# Antibody Fv variants against a Weissella IrrE N-terminal-like domain-containing protein

The target is the IrrE N-terminal-like domain-containing protein from Weissella.

Target sequence: MDFSELEERIDTQINAAGIGMVYEELEPYDPDIVFIREGKHPLIVINALSATGIPVVARKAHELSHVLDGDGSARSYTFSIGFKNSAERIANRGMVWRLAKIIYEDIPLENRNYYDFMNWFNLPSDFEAIVEESVRHA

Starting Fv, numbered sequentially along each chain: VH: EVQLVESGAEVKKPGSSVKVSCKASGGTSDSAVVSWVRQAPGQGLEWMGRIFTELDIARYAQKFQGRVTITADESTSTAYMELSSLRSEDTAVYYCARPDGITNPLALDYWGQGTTVTVSS VL: QSALTQPASVSGSLGQSVTISCTGTSSDFGRHARISWYQQHPGKAPNLMIYDTNRASGVSNRFSGSKSGNTASLTISGLQAEDEADYYCSSTGLNVLFVFGGGTKLTVL

Modelled complex:
């Protein structure tokens, strides 16, 4: 999968939503961060040195989903592939949905393979249910 | 309206250090970027470095790496630039500058009034 | 990191148009790079005029910016006496590291 077009489309959504985005060299296992700022545009900080193995486009879509789908109750969120709290469940579902909507927009349902999606983005098995649902309905 | 007010002029001897402050007031607080730019007499603008204040992470132009330290204190809305091992060619006006909003962190909307630093023996 | 290249000076008569160029490397003009223009009157701090292709708040529509390849241009139409100043371009990318041009002195004749 060529991620360059996918990333351009996610970057476009981030910009259209009025969200600032910058890159910084953090420690390899430091998460990306989104700051939710009262009365100001949100800011996404992408770790340029991330060693998580999750492609940057997925990490961007995750932080975007904190802004678009979240309730804005916390001052900031960090990237996580966990499902332990409601904010991360919402952001991970939003990430999968936004990626699937772009990837499968012109692909008939019978030609969609949700395991391919999971492999492309290095998603753990915990994602299987939401990926199958999102790929089916995208 | 955001205003940036810098500390007063300084006269320094070669080999010493100077620390310039930059206080933001009159607007909403922002976990944004503060840059430092200097201008020697009759010369152009020279970017020195910036800090992401929320992350407390500074990066510097290669020319100043090792001599400059940029810090921020969020509780007082103040950024600092310290330049060490001063030389006569460090005589300049030192500006702090920052963007208006997050969607354009790539522009310097607000500028301090400038701090004149004179290095002479 | 090299400074962006600007002409040292340009001149124009009242009411005419003038264009100031700003040239850099392909990395200075990369995909995410934004080119800005600053005006500086003697003894004053610089003032942001153009961010990418947009005028900063309160800036006259006589000022416009454009970009093609590795060159950006600031065009000032209907020159007025107060336009006499130094003009700087800058480039920065998503890592928020800046480089400035050497500056251009505009003289209004």
């Amino acid at each position: 999968m060529d991620f360059s077009e996918l990333e351009e489309r996610i970057d476009t959504q981030i910009n259209a939503a009025g969200i600032g985005m910058v890159y910084e060299e953090l420690e390899p296992y430091d998460p990306d961060i989104v700051f939710i700022r009262e009365g100001k545009h949100p800011l996404i900080v992408i770790n340029a040195l991330s060693a998580t193995g999750i492609p940057v486009v997925a990490r961007k879509a995750h932080e975007l989903s904190h802004v678009l789908d979240g309730d804005g109750s916390a001052r900031s969120y960090t990237f996580s592939i966990g499902f332990k709290n409601s904010a991360e469940r919402i952001a991970n579902r939003g990430m999968v949905w936004r990626l699937a909507k772009i990837i499968y927009e012109d692909i008939p349902l019978e030609n969609r393979n949700y395991y391919d999606f999971m492999n492309w983005f290095n998603l753990p098995s915990d994602f299987e249910a939401i990926v199958e649902e999102s790929v089916r309905h995208a | 309206e955001v205003q940036l007010v810098e500390s007063g002029a300084e006269v320094k001897k070669p080999g010493s250090s100077v620390k310039v402050s930059c206080k933001a007031s009159g607007g909403t607080s922002d976990s944004a970027v503060v840059s430092w730019v200097r201008q020697a007499p009759g010369q152009g603008l020279e970017w020195m470095g910036r800090i992401f204040t929320e992350l407390d992470i500074a990066r510097y132009a290669q020319k100043f790496q090792g001599r400059v330290t940029i810090t921020a204190d969020e509780s007082t809305s103040t950024a600092y630039m310290e330049l060490s091992s001063l030389r006569s060619e460090d005589t300049a006006v030192y500006y702090c500058a920052r963007p208006d909003g997050i969607t354009n962190p790539l522009a310097l909307d607000y500028w301090g009034q400038g701090t004149t630093v004179t290095v002479s023996s | 990191q090299s400074a962006l290249t600007q002409p040292a000076s340009v001149s124009g008569s009242l009411g005419q148009s003038v264009t100031i160029s700003c040239t850099g490397t392909s990395s200075d003009f990369g995909r995410h790079a934004r080119i800005s223009w600053y005006q500086q009157h003697p003894g004053k701090a610089p003032n942001l005029m153009i961010y990418d292709t947009n005028r900063a708040s309160g800036v006259s529509n006589r000022f416009s910016g454009s970009k093609s390849g590795n060159t950006a241009s600031l065009t000032i139409s209907g020159l007025q006496a107060e336009d006499e100043a130094d003009y700087y371009c800058s480039s920065t990318g998503l890592n928020v590291l800046f480089v400035f041009g050497g500056g251009t002195k505009l003289t209004v004749l």

All structures and changes in binding described here are computed predictions, not measurements.

## Heavy-chain CDR-H1 and CDR-H3

The first candidate carries H:p.Asp30Ser (H: and L: mark the antibody's heavy and light chains; unprefixed residues are the target's). H:Asp30 forms a salt bridge with Arg37 and rests against Lys40. Predicted affinity decreases, so the starting design remains the parent sequence, the best so far and the basis for comparison. The model cannot place the variant reliably, although losing the charge pair is a plausible cause.

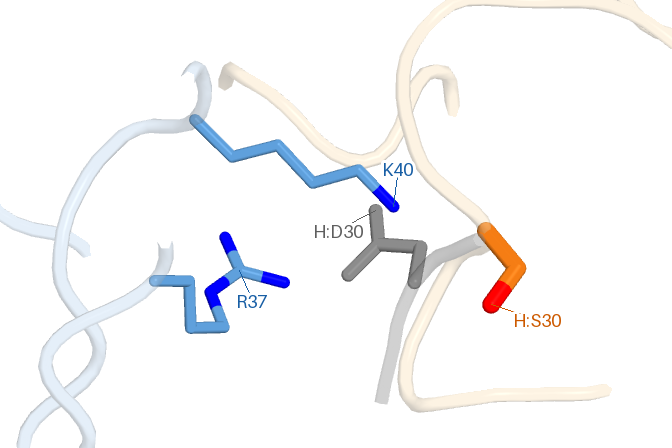
H:p.Asp30Ser is overlaid on the parent's pose near Arg37 and Lys40, with the old side chain gray, the new one orange and target residues blue. In every panel, a dashed line is a polar contact in that particular model; a bond that most other predictions lack is treated as absent in the text.

H:p.Ile102Glu changes a CDR-H3 isoleucine that grazes Gly20 and His41. By the model, this candidate is far less likely to bind, and it is set aside. Its binding geometry is uncertain, but a carboxylate may be costly to strip of water at a site that accommodates a nonpolar side chain.

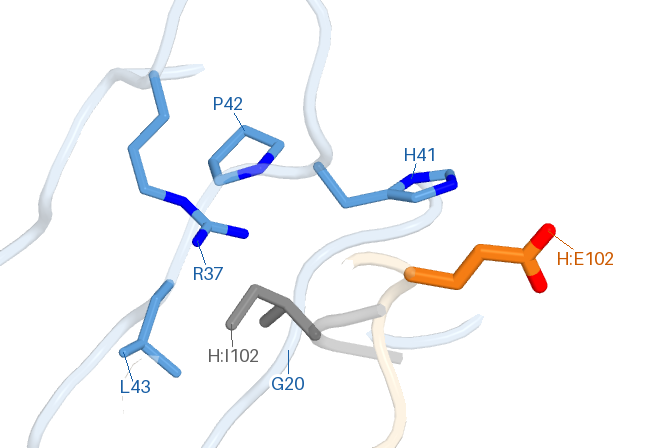
H:p.Ile102Glu is overlaid on the parent's pose beside Gly20, Arg37, His41, Pro42 and Leu43.

H:p.Gly101Leu adds a side chain at the neighboring position, where glycine makes no consistent target contact. Predicted affinity increases greatly, and the candidate becomes the parent sequence. The leucine lightly touches Gly20, Val22 and Leu43. Elsewhere, H:Glu54 meets Leu43, framework residue H:Glu74 forms a salt bridge with Lys40, and the H:Ile102 backbone hydrogen-bonds to Asn15. Leucine may both cover a nonpolar patch and restrict a flexible loop, helping other residues settle against the target.

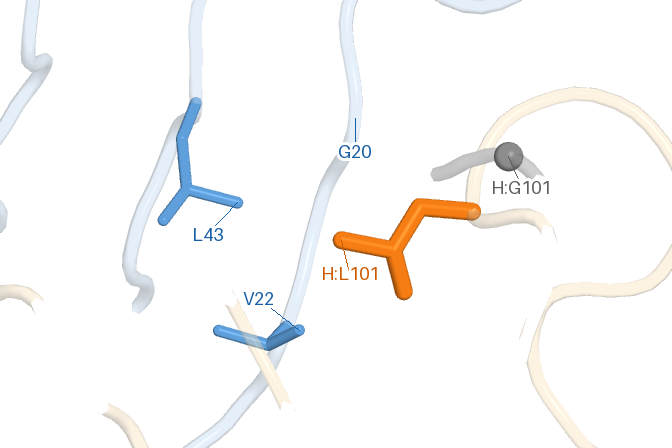
H:p.Gly101Leu is shown with Gly20, Val22 and Leu43, with the previous binder overlaid on the new pose.

H:p.Leu101Ile exchanges that leucine, at the edge of Gly20, Val22 and Leu43, for its isomer. Predicted affinity is essentially unchanged, and leucine stays. Isoleucine lies against Gly20, while the backbone hydrogen bond between L:Leu94 and Tyr23 disappears. Either aliphatic shape seems to serve here.

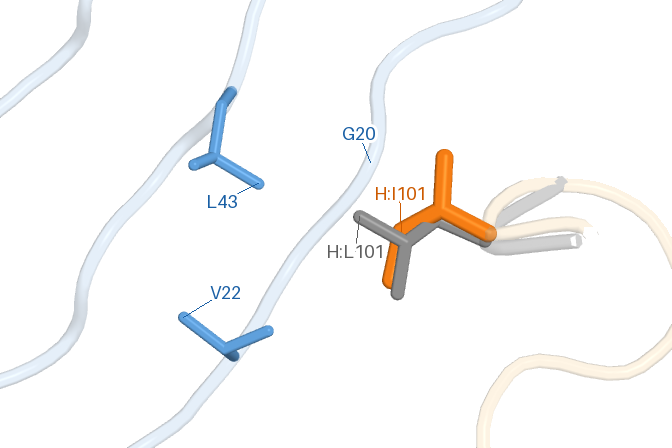
H:p.Leu101Ile appears beside Gly20, Val22 and Leu43.

## CDR-L3 and CDR-H2 along the Val22–Glu24 strand

In CDR-L3, L:p.Leu94Arg replaces a leucine that rests on Tyr23 and shares a backbone hydrogen bond with it. The candidate is more likely to bind, by the model, and is carried forward. Arginine still lies against Tyr23, makes a hydrogen bond to it and adds a salt bridge with Glu7. Reaching this acidic helix residue probably outweighs any repulsion from nearby Lys60.

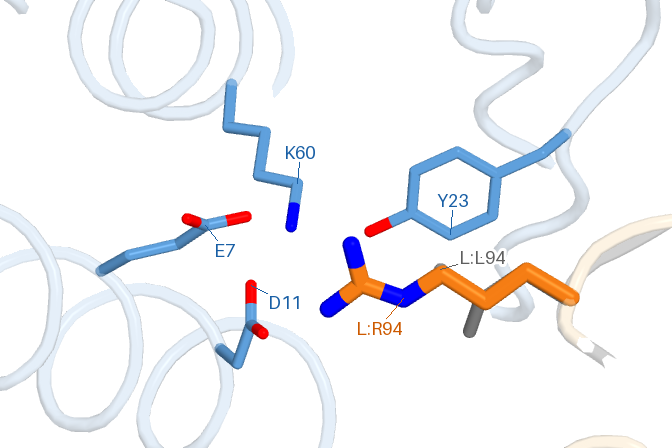
L:p.Leu94Arg is shown with Glu7, Asp11, Tyr23 and Lys60.

H:p.Arg50Phe puts an aromatic ring in place of a CDR-H2 arginine that forms a salt bridge with Glu24. A large decrease in predicted affinity follows, and arginine is retained. No dependable structure emerges for this complex. Phenylalanine cannot pair with the Glu24 carboxylate, which is a likely source of the penalty.

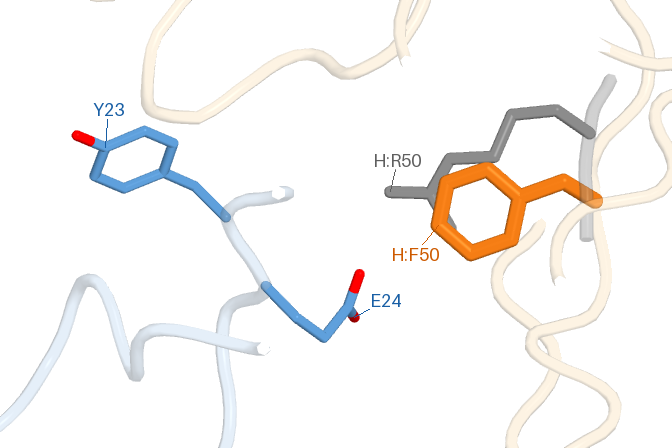
H:p.Arg50Phe is drawn with Tyr23 and Glu24.

H:p.Phe52Trp enlarges a ring that sits against Val22 and Glu24. The model makes this candidate less likely to bind, so the parent sequence stands. Tryptophan keeps both contacts and hydrogen-bonds to Glu24. H:Asp30 gains a hydrogen bond to the His41 backbone and H:Leu101 settles on Gly20, while H:Leu55 loses contact with Glu24. These contacts do not readily explain the result, though the larger ring may fit awkwardly.

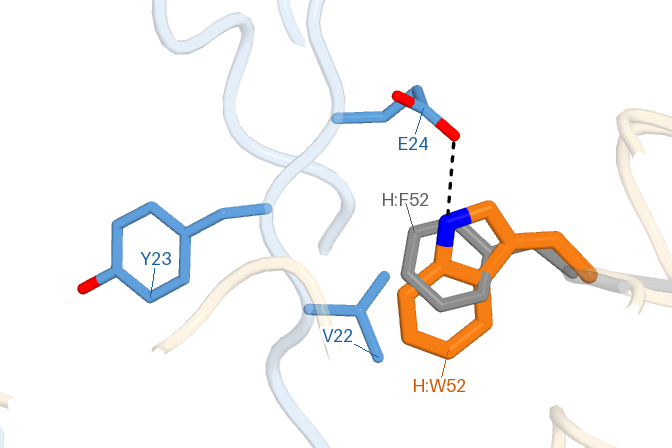
H:p.Phe52Trp appears alongside Val22, Tyr23 and Glu24.

## CDR-H1 and the loop around Lys40

H:p.Ser29Asp introduces a negative charge at a serine with no stable target contact. Predicted affinity stays about level, and the mutation is not kept. Aspartate also finds no steady partner, suggesting that this position lies outside the interface.

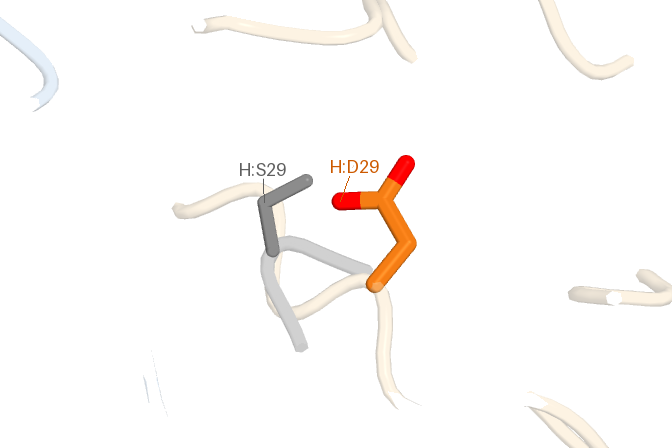
H:p.Ser29Asp is shown with the previous binder overlaid on the new pose and no target residue near enough to draw.

H:p.Asp30Tyr alters an aspartate that, in the current parent sequence, only brushes Lys40. By the model, binding is about as likely as before, and aspartate remains. Tyrosine leans on Lys40, H:Arg50 gains a hydrogen bond to the Tyr23 backbone, and H:Phe52 trades Glu24 for Leu43 and Val45. H:Glu54 no longer rests against Arg37 or Leu43. The ring may supply compensating contact that serine cannot, although the two mutations are made in different parents.

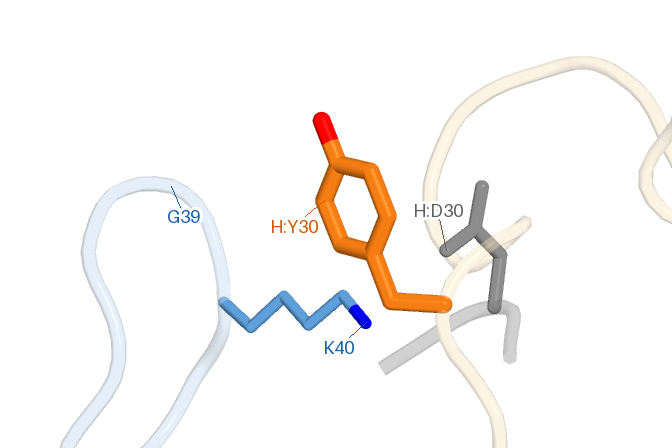
H:p.Asp30Tyr is drawn beside Gly39 and Lys40.

## The CDR-H2 face and the CDR-H1 rim

H:p.Phe52Leu substitutes a smaller, aliphatic side chain for the ring lying on Val22 and Glu24. Predicted affinity increases, and the mutation joins the parent sequence. Leucine retains both contacts and also reaches Val45. H:Leu55 exchanges Glu24 for Ile33, and L:Arg94 forms a backbone hydrogen bond with Tyr23. Together with the tryptophan result, this suggests that a compact side chain lets the loop sit better on the target's strands.

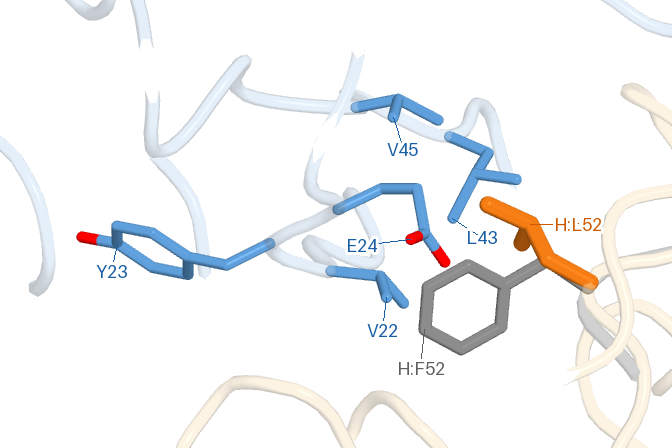
H:p.Phe52Leu is shown with Val22, Tyr23, Glu24, Leu43 and Val45.

H:p.Thr28Ile removes the hydroxyl of a CDR-H1 threonine that skims Gly39, Lys40 and His41, and adds nonpolar bulk. There is no appreciable change in predicted affinity, so threonine stays. Isoleucine makes the same glancing contacts, probably burying too little surface to matter.

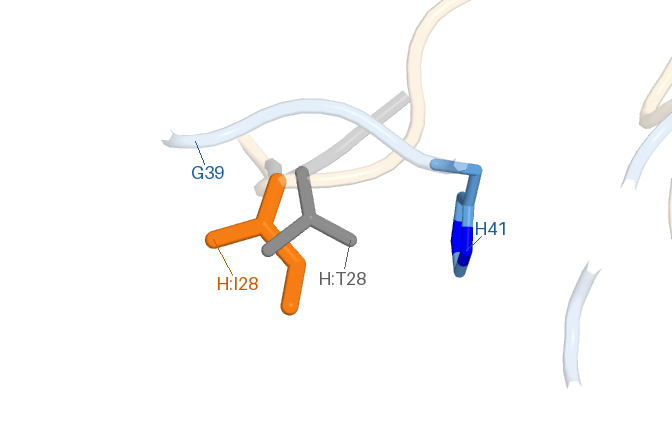
H:p.Thr28Ile appears near Gly39 and His41.

H:p.Leu52Lys places a positive charge where leucine contacts Val22, Glu24 and Val45. This candidate is less likely to bind, by the model, and leucine is kept. Lysine touches Val22 and Glu24, forms a salt bridge with the latter and hydrogen-bonds to the Tyr23 backbone, but it no longer meets Val45. New hydrogen bonds join L:Arg31 to Ser4 and L:Asn95 to Glu25, whereas H:Leu55 leaves Ile33 and L:Arg94 loses its backbone bond with Tyr23. With H:Arg50 and H:Arg59 already pairing with Glu24, another charge may not repay its desolvation and the lost nonpolar contact.

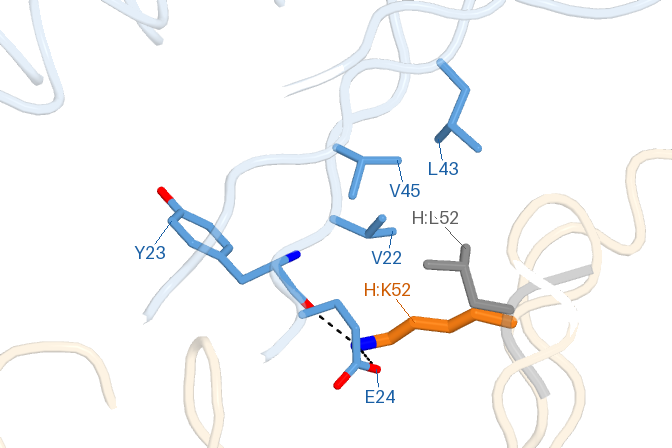
H:p.Leu52Lys is drawn with Val22, Tyr23, Glu24, Leu43 and Val45.

H:p.Arg59Pro replaces a CDR-H2 arginine that forms a salt bridge with Glu24 and a hydrogen bond to the Glu25 backbone. Predicted affinity decreases sharply, leaving the parent sequence in place. Proline touches Glu24 but makes neither polar interaction. H:Val33 gains contact with Val22, and H:Arg50 and H:Leu106 with Tyr23, while H:Glu54, H:Leu55 and H:Leu101 part from Leu43, Val45 and Val22, respectively. The missing polar bonds probably contribute, and proline may also distort the backbone.

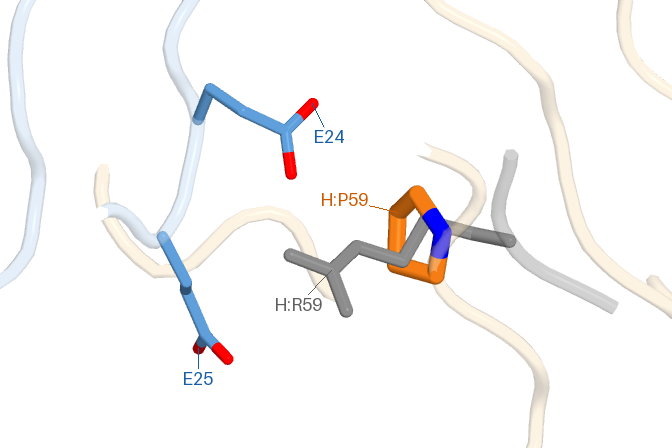
H:p.Arg59Pro is shown beside Glu24 and Glu25.

H:p.Thr28Asn puts an amide at the threonine bordering Gly39, Lys40 and His41. The model finds binding about equally likely, and the mutation is not adopted. Asparagine, like isoleucine, only grazes these residues, consistent with a tolerant position at the rim.

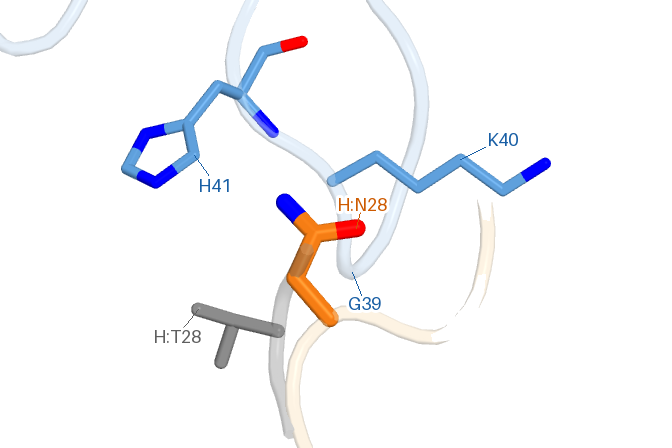
H:p.Thr28Asn appears with Gly39, Lys40 and His41.

H:p.Arg59Tyr exchanges the arginine that engages Glu24 and the Glu25 backbone for a polar aromatic residue. The candidate is much less likely to bind, by the model, and arginine stays. Tyrosine rests on Glu25 without making either bond. L:Arg31 gains contact with Ser4 and L:Val96 with Glu24, but H:Leu55 loses Val45, and L:Arg94 loses a salt bridge with Asp11 and its backbone bond with Tyr23. Since proline and tyrosine differ so much in shape, their shared penalty probably reflects the loss of arginine's charge and hydrogen bonding.

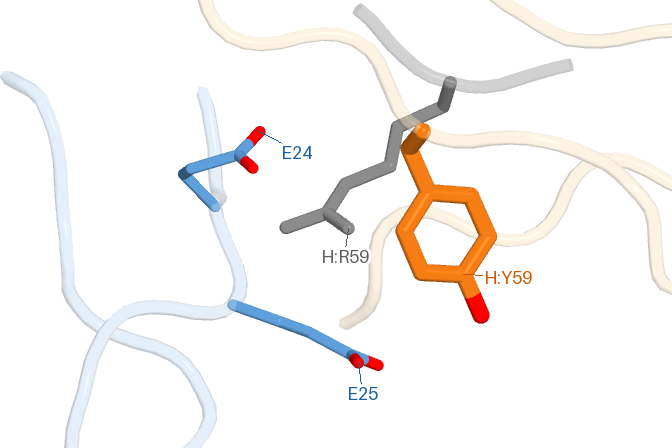
H:p.Arg59Tyr is drawn next to Glu24 and Glu25.

## The interface as a whole

The best candidate combines H:p.Phe52Leu/H:p.Gly101Leu/L:p.Leu94Arg. Its predicted affinity is far higher than that of the starting Fv, and its interface is modelled with confidence.

Its sequence: VH: EVQLVESGAEVKKPGSSVKVSCKASGGTSDSAVVSWVRQAPGQGLEWMGRILTELDIARYAQKFQGRVTITADESTSTAYMELSSLRSEDTAVYYCARPDLITNPLALDYWGQGTTVTVSS VL: QSALTQPASVSGSLGQSVTISCTGTSSDFGRHARISWYQQHPGKAPNLMIYDTNRASGVSNRFSGSKSGNTASLTISGLQAEDEADYYCSSTGRNVLFVFGGGTKLTVL

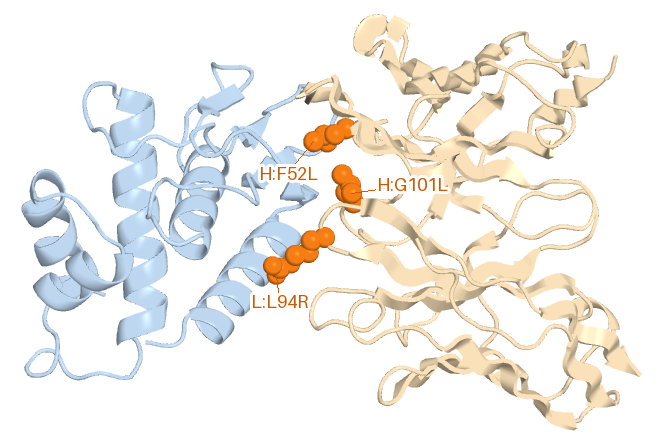
The whole complex shows the target in pale blue, the binder in pale orange and the side chains that differ from the start as orange spheres.

The predictions favor a binder centered on the Val22–Glu24 strand, with arginines at H:50 and H:59 pairing with Glu24. Beside them, the model prefers compact nonpolar side chains: leucine at H:52 against Val22 and Val45, and leucine or isoleucine at H:101. Isoleucine at H:102 covers Gly18, Ile19 and His41, while arginine at L:94 holds Tyr23 and reaches Glu7 and Asp11.

Around this core, H:Leu55 covers Ile33, Phe35 and Val45. Salt bridges link H:Glu54 to Arg37 and Arg75, H:Glu74 to Lys40, and L:Arg31 to Glu8, although no candidate tests these supporting positions. H:28 and H:29 tolerate the substitutions tried, and H:30 accepts aspartate or tyrosine.

The predictions argue against trading either Glu24-binding arginine for a neutral residue, and against glycine at H:101, glutamate at H:102, serine at H:30, and tryptophan or lysine at H:52. At that last position, a good nonpolar fit appears to count for more than an added hydrogen bond or salt bridge.